A proline sat in a loop just ahead of a short strand, with a helix and a pair of arginines nearby. That was our site, on a histidine kinase from Pseudomonadota, and the binder facing it was a nanobody.

Our target: MYVGDILRTNRAPAVTIGSSETVSIAANLMYASNVGALVVRNGSRSVDAAVIGMFSERDVVAVIAERGTGGLAAKVAQFISPRPLLSCNSQDALTDVERLMARHDIRHIPVIDNGRLVGVVSMRDIGFALEEAACAA

Our starting nanobody: QLQLVESGGGLVQAGGSMRLSCAASGFSSITWSGWHRQAPGKQRELVAKIEGDRTDYDDSVKGRFTISRDNTKNTVYLQMNSLKVEDTAVYYCAALVEEEYAAELYWGQGTQVTVSS

Structure prediction before any mutation:
Amino acid sequence: MYVGDILRTNRAPAVTIGSSETVSIAANLMYASNVGALVVRNGSRSVDAAVIGMFSERDVVAVIAERGTGGLAAKVAQFISPRPLLSCNSQDALTDVERLMARHDIRHIPVIDNGRLVGVVSMRDIGFALEEAACAA
Amino acid sequence: QLQLVESGGGLVQAGGSMRLSCAASGFSSITWSGWHRQAPGKQRELVAKIEGDRTDYDDSVKGRFTISRDNTKNTVYLQMNSLKVEDTAVYYCAALVEEEYAAELYWGQGTQVTVSS
């Protein structure tokens, strides 16, 4: 099974946010869009801006735990790893992506094909897909 | 050119009513539209959202505020009734605009609503 199989089943677009937006806005966007994570693009609004990371509900919790409610005013950029982006491709095997995500303790990963954002997968998405395939067999 | 333009704000007495408008232009597909507000010294918070026929409201405004959409004018409205002093804020129109694989949040410039006692 491949990442692309999940994307074809889940047709919702990846919800993005600019790295200059606040954590408060990120949380509101996740809530309003019913998503657990956002794809962070460098700078402000542009679909062509480089993807630089993910920002999740878990990250919001971490911000509040570390900085209190004052952390809600901080920019998302402050919480994006300076390390190279962890991403996957729609042709990657789900089991390989699951291992990558477990090794790096991440729950959401952007899917990038030929330099273009084409979706997001979560550990939950992978778990459901692998469970469904086992049941169908 | 992609734009969200708010109008309709101003001064109103407590207990009064006001309607905000948000005209959208240059957008090809909007997943949802909504209103946020930011009171002095506070963070911007979601007030109301409309997605298709579904509407959601912050608990503090339920029963008093109504979000609606006019598809022919590509305009979203916020009807605010029984206004309270604590509703005083800058109100921002927001839209989640969808491309093929991604959606991005866009903001209007904001309109001031002041509720006097």
């Amino acid at each position: 099974m491949y990442v692309g199989d999940i994307l074809r089943t889940n047709r919702a677009p990846a919800v993005t946010i600019g790295s200059s937006e606040t954590v408060s806005i990120a949380a509101n966007l996740m809530y309003a869009s019913n998503v657990g994570a956002l794809v962070v693009r460098n700078g402000s609004r542009s679909v062509d801006a480089a993807v630089i990371g993910m920002f999740s509900e878990r990250d919001v919790v971490a911000v509040i735990a570390e900085r209190g409610t004052g952390g809600l005013a901080a920019k998302v950029a402050q919480f994006i790893s300076p390390r190279p982006l962890l991403s996957c491709n729609s042709q990657d095997a789900l089991t390989d992506v699951e291992r990558l995500m477990a090794r790096h303790d991440i729950r959401h990963i952007p899917v990038i094909d030929n330099g273009r954002l084409v979706g997001v997968v979560s550990m939950r998405d992978i778990g459901f897909a692998l469970e469904e395939a086992a049941c169908a067999a | 050119q992609l734009q969200l333009v708010e109008s309709g704000g101003g001064l109103v007495q407590a207990g009064g009513s006001m309607r905000l408008s948000c005209a959208a232009s240059g957008f090809s597909s909007i997943t949802w539209s909504g209103w946020h507000r930011q009171a002095p010294g506070k963070q911007r918070e979601l007030v109301a959202k409309i997605e298709g026929d579904r509407t959601d409201y912050d608990d503090s405004v339920k029963g008093r505020f109504t979000i609606s959409r006019d598809n022919t004018k590509n305009t979203v409205y916020l009807q605010m009734n029984s206004l309270k002093v604590e509703d005083t804020a800058v109100y921002y129109c927001a839209a989640l605009v969808e491309e093929e694989y991604a959606a991005e949040l866009y903001w209007g410039q904001g309109t001031q609503v002041t509720v006097s006692s």

Every structure and binding change here came from a computational model, and none was measured. Residues were numbered sequentially along each chain, without an antibody scheme. Each design mutated the best nanobody so far, which we called the reference.

## Design 1: position 103

We began in CDR3, with isoleucine in place of Ala103, and the predicted binding verdict was unfavorable. Alanine had rested against the target's Pro13 while its backbone paired with target Ala14 and Thr16. Isoleucine kept that pairing and reached target Val15, but dropped an additional hydrogen bond to Thr16, and the binder's Trp32 lost target Ala32 and Ser33. The extra bulk may have shifted the nanobody.

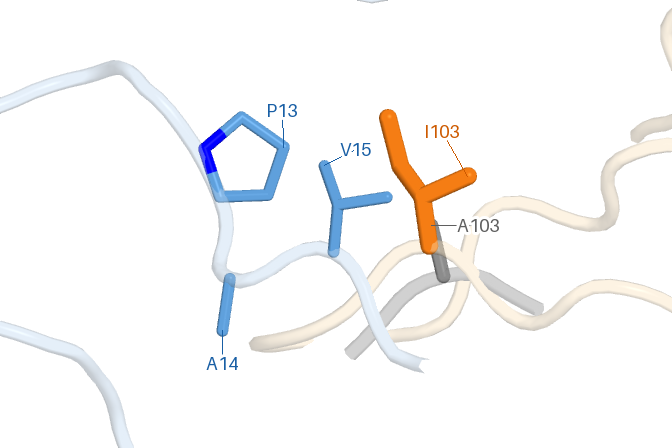
Isoleucine (orange) in place of Ala103 (gray), with target Pro13, Ala14 and Val15 (blue). These views use one predicted model apiece and draw its polar contacts as dashes; a bond that most other predictions lack is treated as absent in the text.

## Design 2: position 105

With isoleucine in place of Leu105, the binder was predicted to be a comparable hit to the reference. Both isomers leaned on the target's Leu29, so moving the branch apparently mattered little. Leucine stayed.

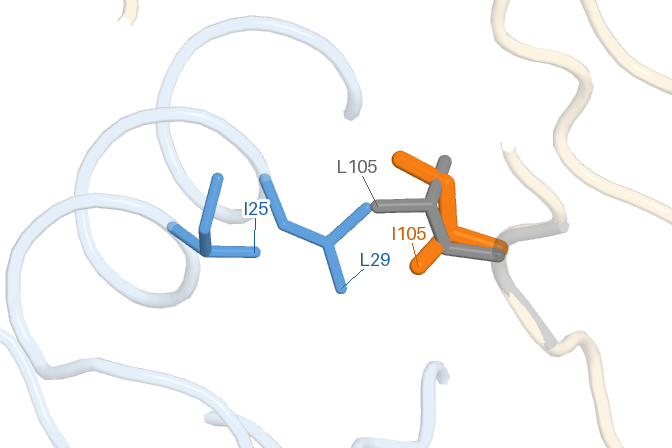
Isoleucine in place of Leu105, with target Ile25 and Leu29.

## Design 3: positions 49, 96, 98 and 102

For the variant with methionine in place of both Lys49 and Leu96, and leucine in place of both Glu98 and Ala102, computed affinity was far lower. Lys49 had hydrogen-bonded to the backbone of target Ala32, while Leu96 and Glu98 had met target Val15 and Pro13. No reliable complex emerged, so we could not single out a cause.

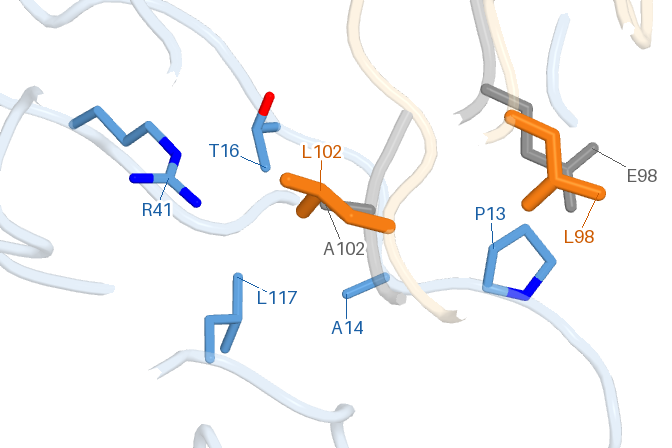
Leucine in place of Ala102 and Glu98, with target Pro13, Thr16, Arg41 and Leu117.

## Design 4: position 104

With asparagine in place of Glu104, predicted affinity stood below that of the reference. Glutamate had lain against the target's Arg45 and hydrogen-bonded to the backbone of its Ser46. Asparagine traded both for a hydrogen bond to target Thr16. Losing a negative charge near the target's arginines plausibly cost more than that bond returned.

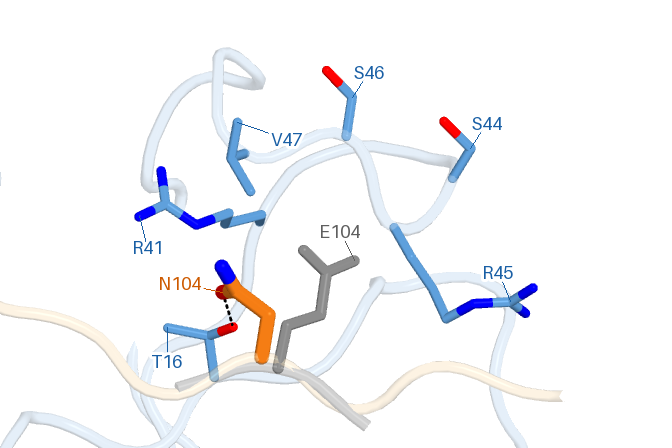
Asparagine in place of Glu104, with target Thr16, Arg41, Arg45 and Ser46.

## Design 5: positions 101 and 104

For alanine in place of Tyr101 and aspartate in place of Glu104, the modelled binding verdict was favorable. Alanine gave up the ring's contact with target Arg116, but still met target Val118 and paired its backbone with target Ala14. Aspartate left glutamate's partners, hydrogen-bonded to target Thr16 and formed a salt bridge with target Arg41, which asparagine could not do. That bridge was an attractive explanation, though neither mutation was tested alone. Both entered the reference.

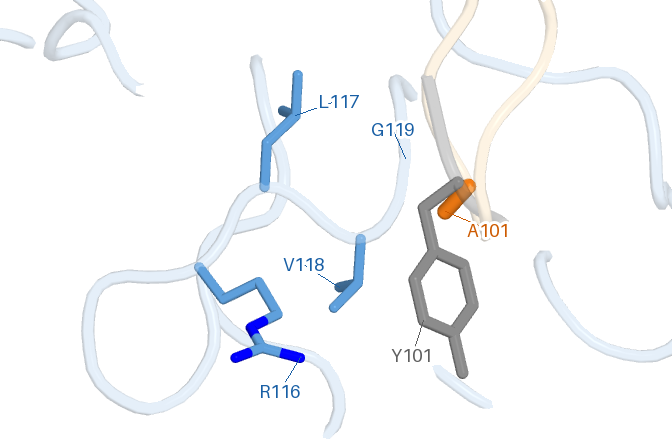
Alanine in place of Tyr101, with target Arg116, Leu117 and Val118.

## Design 6: position 103

Tryptophan in place of Ala103 made a far weaker predicted hit than the reference. The nanobody could no longer be placed with any certainty. Where two backbones had paired closely beside the target's Pro13, there was probably no room for an indole ring.

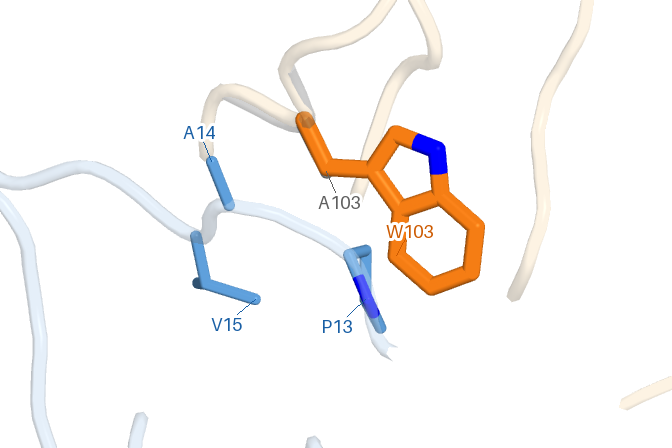
Tryptophan in place of Ala103, with target Pro13, Ala14 and Val15.

## Design 7: positions 101, 102, 104 and 106

Next came tyrosine in place of Ala101, leucine in place of Ala102, asparagine in place of Asp104 and glutamine in place of Tyr106, and expected affinity was far lower. We had no trustworthy structure to inspect. Asparagine removed the charge that had paired with target Arg41, and Leu102 had also appeared in design 3, but these remained only suspects.

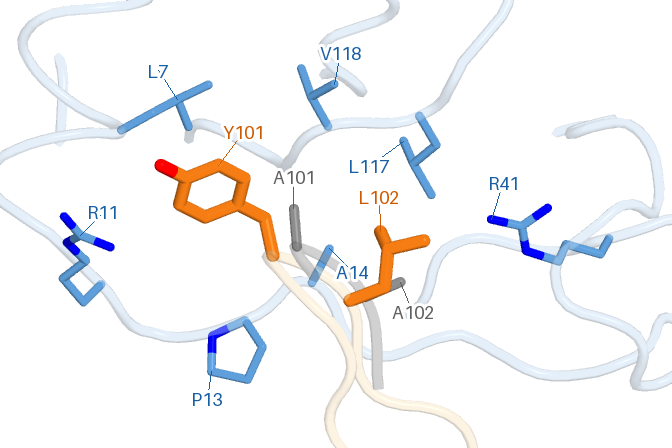
Tyrosine in place of Ala101 and leucine in place of Ala102, with target Pro13, Ala14, Arg41, Leu117 and Val118.

## Design 8: position 29

With phenylalanine in place of the binder's Ser29, computed affinity stood level with that of the reference. Neither side chain made lasting contact with the target from this CDR1 position, and serine stayed.

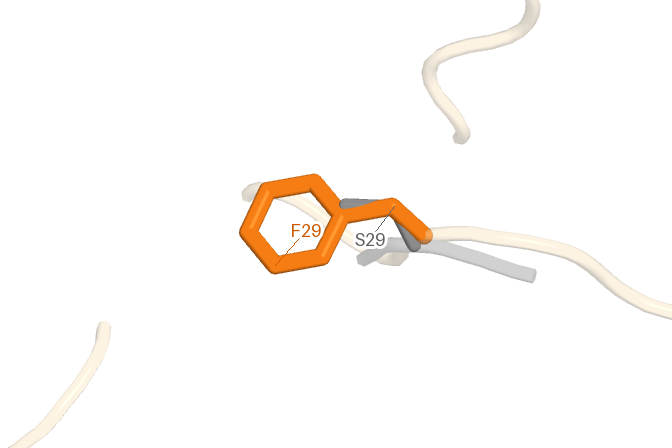
Phenylalanine in place of Ser29, with no target residue near enough to draw.

## Design 9: positions 31, 98, 100 and 102

For leucine in place of Thr31, glutamine in place of Glu98, aspartate in place of Glu100 and methionine in place of Ala102, the predicted binding verdict was favorable. Where alanine had only grazed the target, methionine settled against its Thr16, Arg41, Val47 and Leu117. Leu31 brushed target Pro13, Gln98 kept the contact with that proline, and Asp100 lost the salt bridge to target Arg116. A flexible, nonpolar chain filling spare space could explain the gain, but methionine's share was not isolated. All four were carried forward.

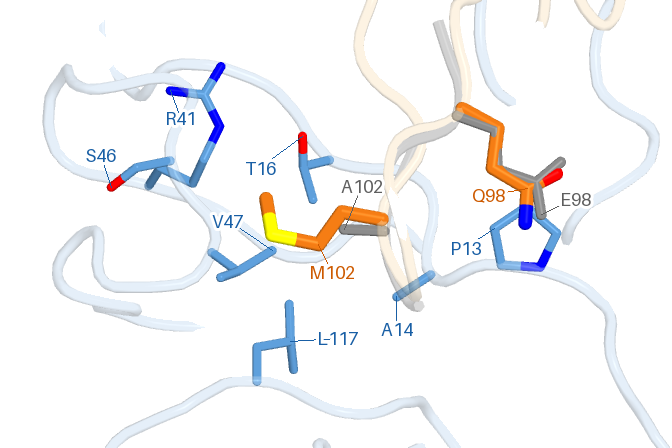
Methionine in place of Ala102 and glutamine in place of Glu98, with target Pro13, Thr16, Arg41, Val47 and Leu117.

## Design 10: positions 31, 32, 101 and 102

The binder with valine in place of Leu31, lysine in place of Trp32, isoleucine in place of Ala101 and tryptophan in place of Met102 was modelled as a far weaker hit. Trp32 had covered target Leu29 and Ala32 and hydrogen-bonded to target Ser33. Losing that ring or crowding CDR3 might have been responsible, but the predicted arrangement was too uncertain to tell.

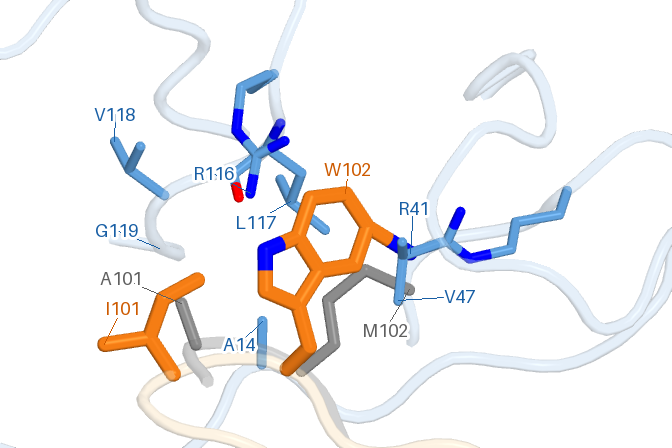
Tryptophan in place of Met102 and isoleucine in place of Ala101, with target Arg41, Val47, Leu117 and Val118.

## Design 11: positions 33, 100, 102 and 104

With threonine in place of the binder's Ser33, glycine in place of Asp100, alanine in place of Met102 and glutamate in place of Asp104, predicted affinity was similar to the reference's. Methionine's packing vanished, as did aspartate's bonds to target Thr16 and Arg41. Glutamate returned to target Arg45, and the binder's Leu46 gained a backbone hydrogen bond to target Asn28. The contacts did not fully explain the tie, which warned us against calling Met102 or Asp104 essential. The reference was unchanged.

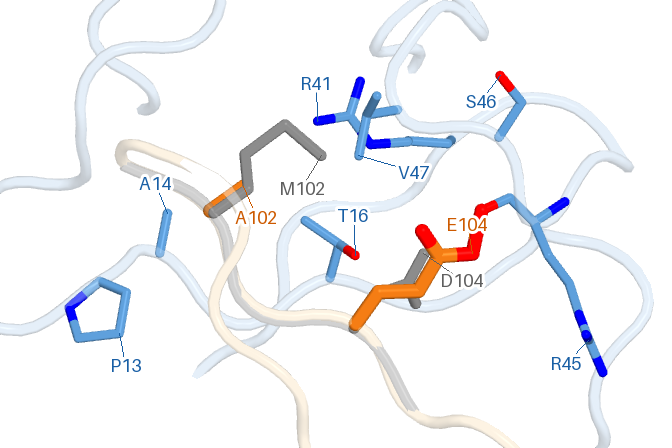
Alanine in place of Met102 and glutamate in place of Asp104, with target Thr16, Arg41, Arg45 and Val47.

## Design 12: position 31

With methionine in place of Leu31, modelled affinity stood about level with the reference's. Methionine sat more fully against target Pro13, but the binder's Leu96 lost target Val15, perhaps an even trade. We kept leucine.

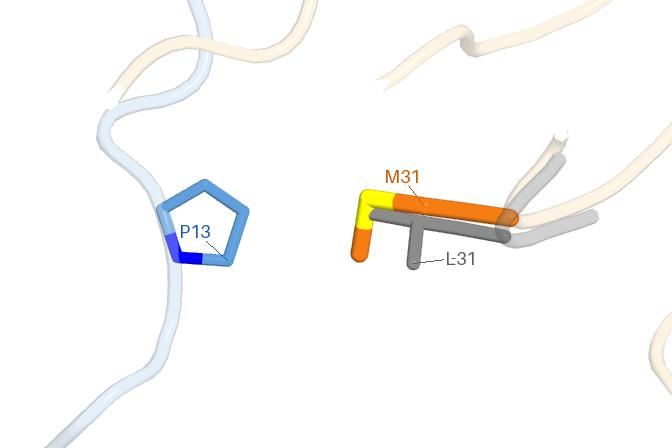
Methionine in place of Leu31, with target Pro13.

## Design 13: position 105

For alanine in place of Leu105, the computed binding verdict was favorable. Alanine retained both the contact with target Leu29 and a backbone hydrogen bond to target Arg45. The gains lay in the framework: His36 met target Asn28, Leu46 met target Tyr31, and Gln43 hydrogen-bonded to target Ser24. Other contacts went, including Trp107's hydrogen bond to target Glu21. The smaller side chain may have let the nanobody sit better against the helix. This became the reference.

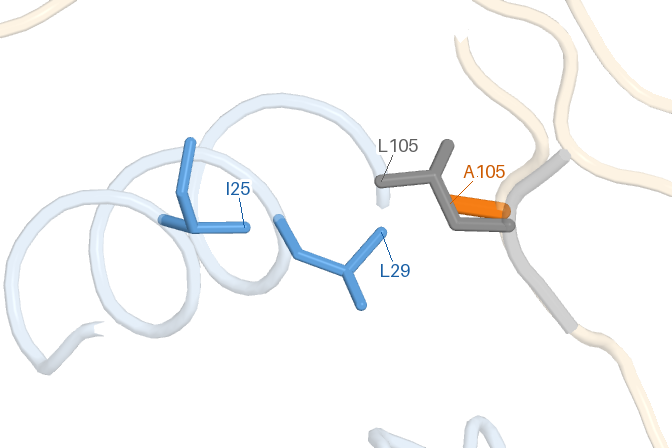
Alanine in place of Leu105, with target Ile25 and Leu29.

## Design 14: position 106

Phenylalanine in place of Tyr106 gave a comparable predicted hit. Either ring lay against the target's Arg45, suggesting that the hydroxyl added little. Tyrosine stayed.

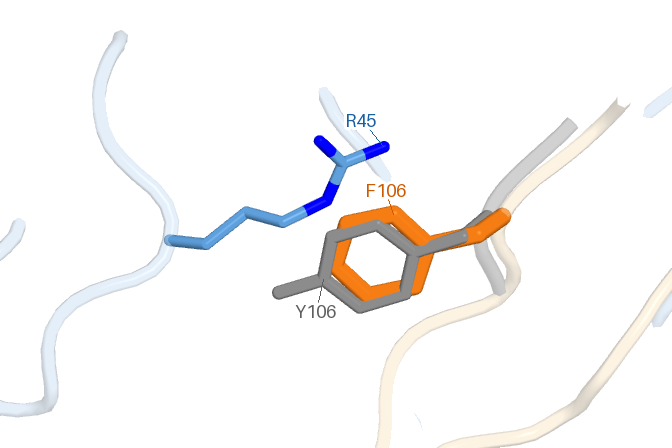
Phenylalanine in place of Tyr106, with target Arg45.

## Design 15: position 103

For the variant with leucine in place of Ala103, expected affinity was far lower, and no dependable complex was found. As with isoleucine and tryptophan, bulk seemed unwelcome where alanine had tucked against target Pro13 and paired with the strand.

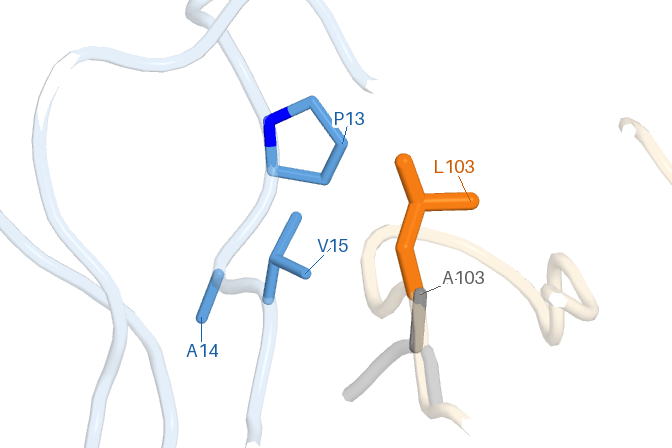
Leucine in place of Ala103, with target Pro13, Ala14 and Val15.

## What the target wanted

The best overall was design 13, predicted to bind far better than the start, with a confidently modelled interface. It carried Leu31, Gln98, Asp100, Ala101, Met102, Asp104 and Ala105.

Its sequence: QLQLVESGGGLVQAGGSMRLSCAASGFSSILWSGWHRQAPGKQRELVAKIEGDRTDYDDSVKGRFTISRDNTKNTVYLQMNSLKVEDTAVYYCAALVQEDAMADAYWGQGTQVTVSS

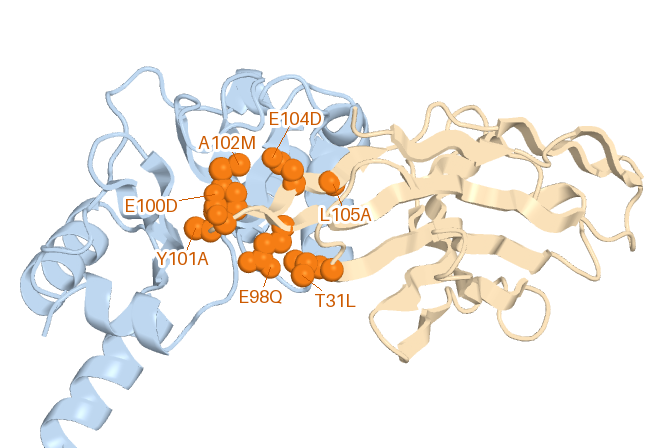
The final complex, with the target pale blue, the binder pale orange and side chains that differ from the start as orange spheres.

The predictions favored a CDR3 lying close along the target's strand, with binder positions 101 and 103 pairing backbones with Ala14 and, for 103, Thr16. Alanine sufficed at 101 and beat every alternative tried at 103 and 105. They favored an acid at 104, near target Arg41 and Arg45, and accepted either tyrosine or phenylalanine at 106. At 102, methionine reached target Val47 and Leu117, although alanine also appeared in a comparable design.

Around that loop, the binder's Leu96 and Gln98 covered target Val15 and Pro13, while its Trp32, His36, Gln43, Arg44, Leu46, Lys49 and Trp107 lined the target helix from Ser24 to Ser33. None of these was mutated alone, so preserving them was the cautious choice. Leucine and tryptophan at 102 remained suspect, having appeared only in combinations that fared far worse. The predictions argued against neutral asparagine at 104 and, most clearly, against bulk at 103.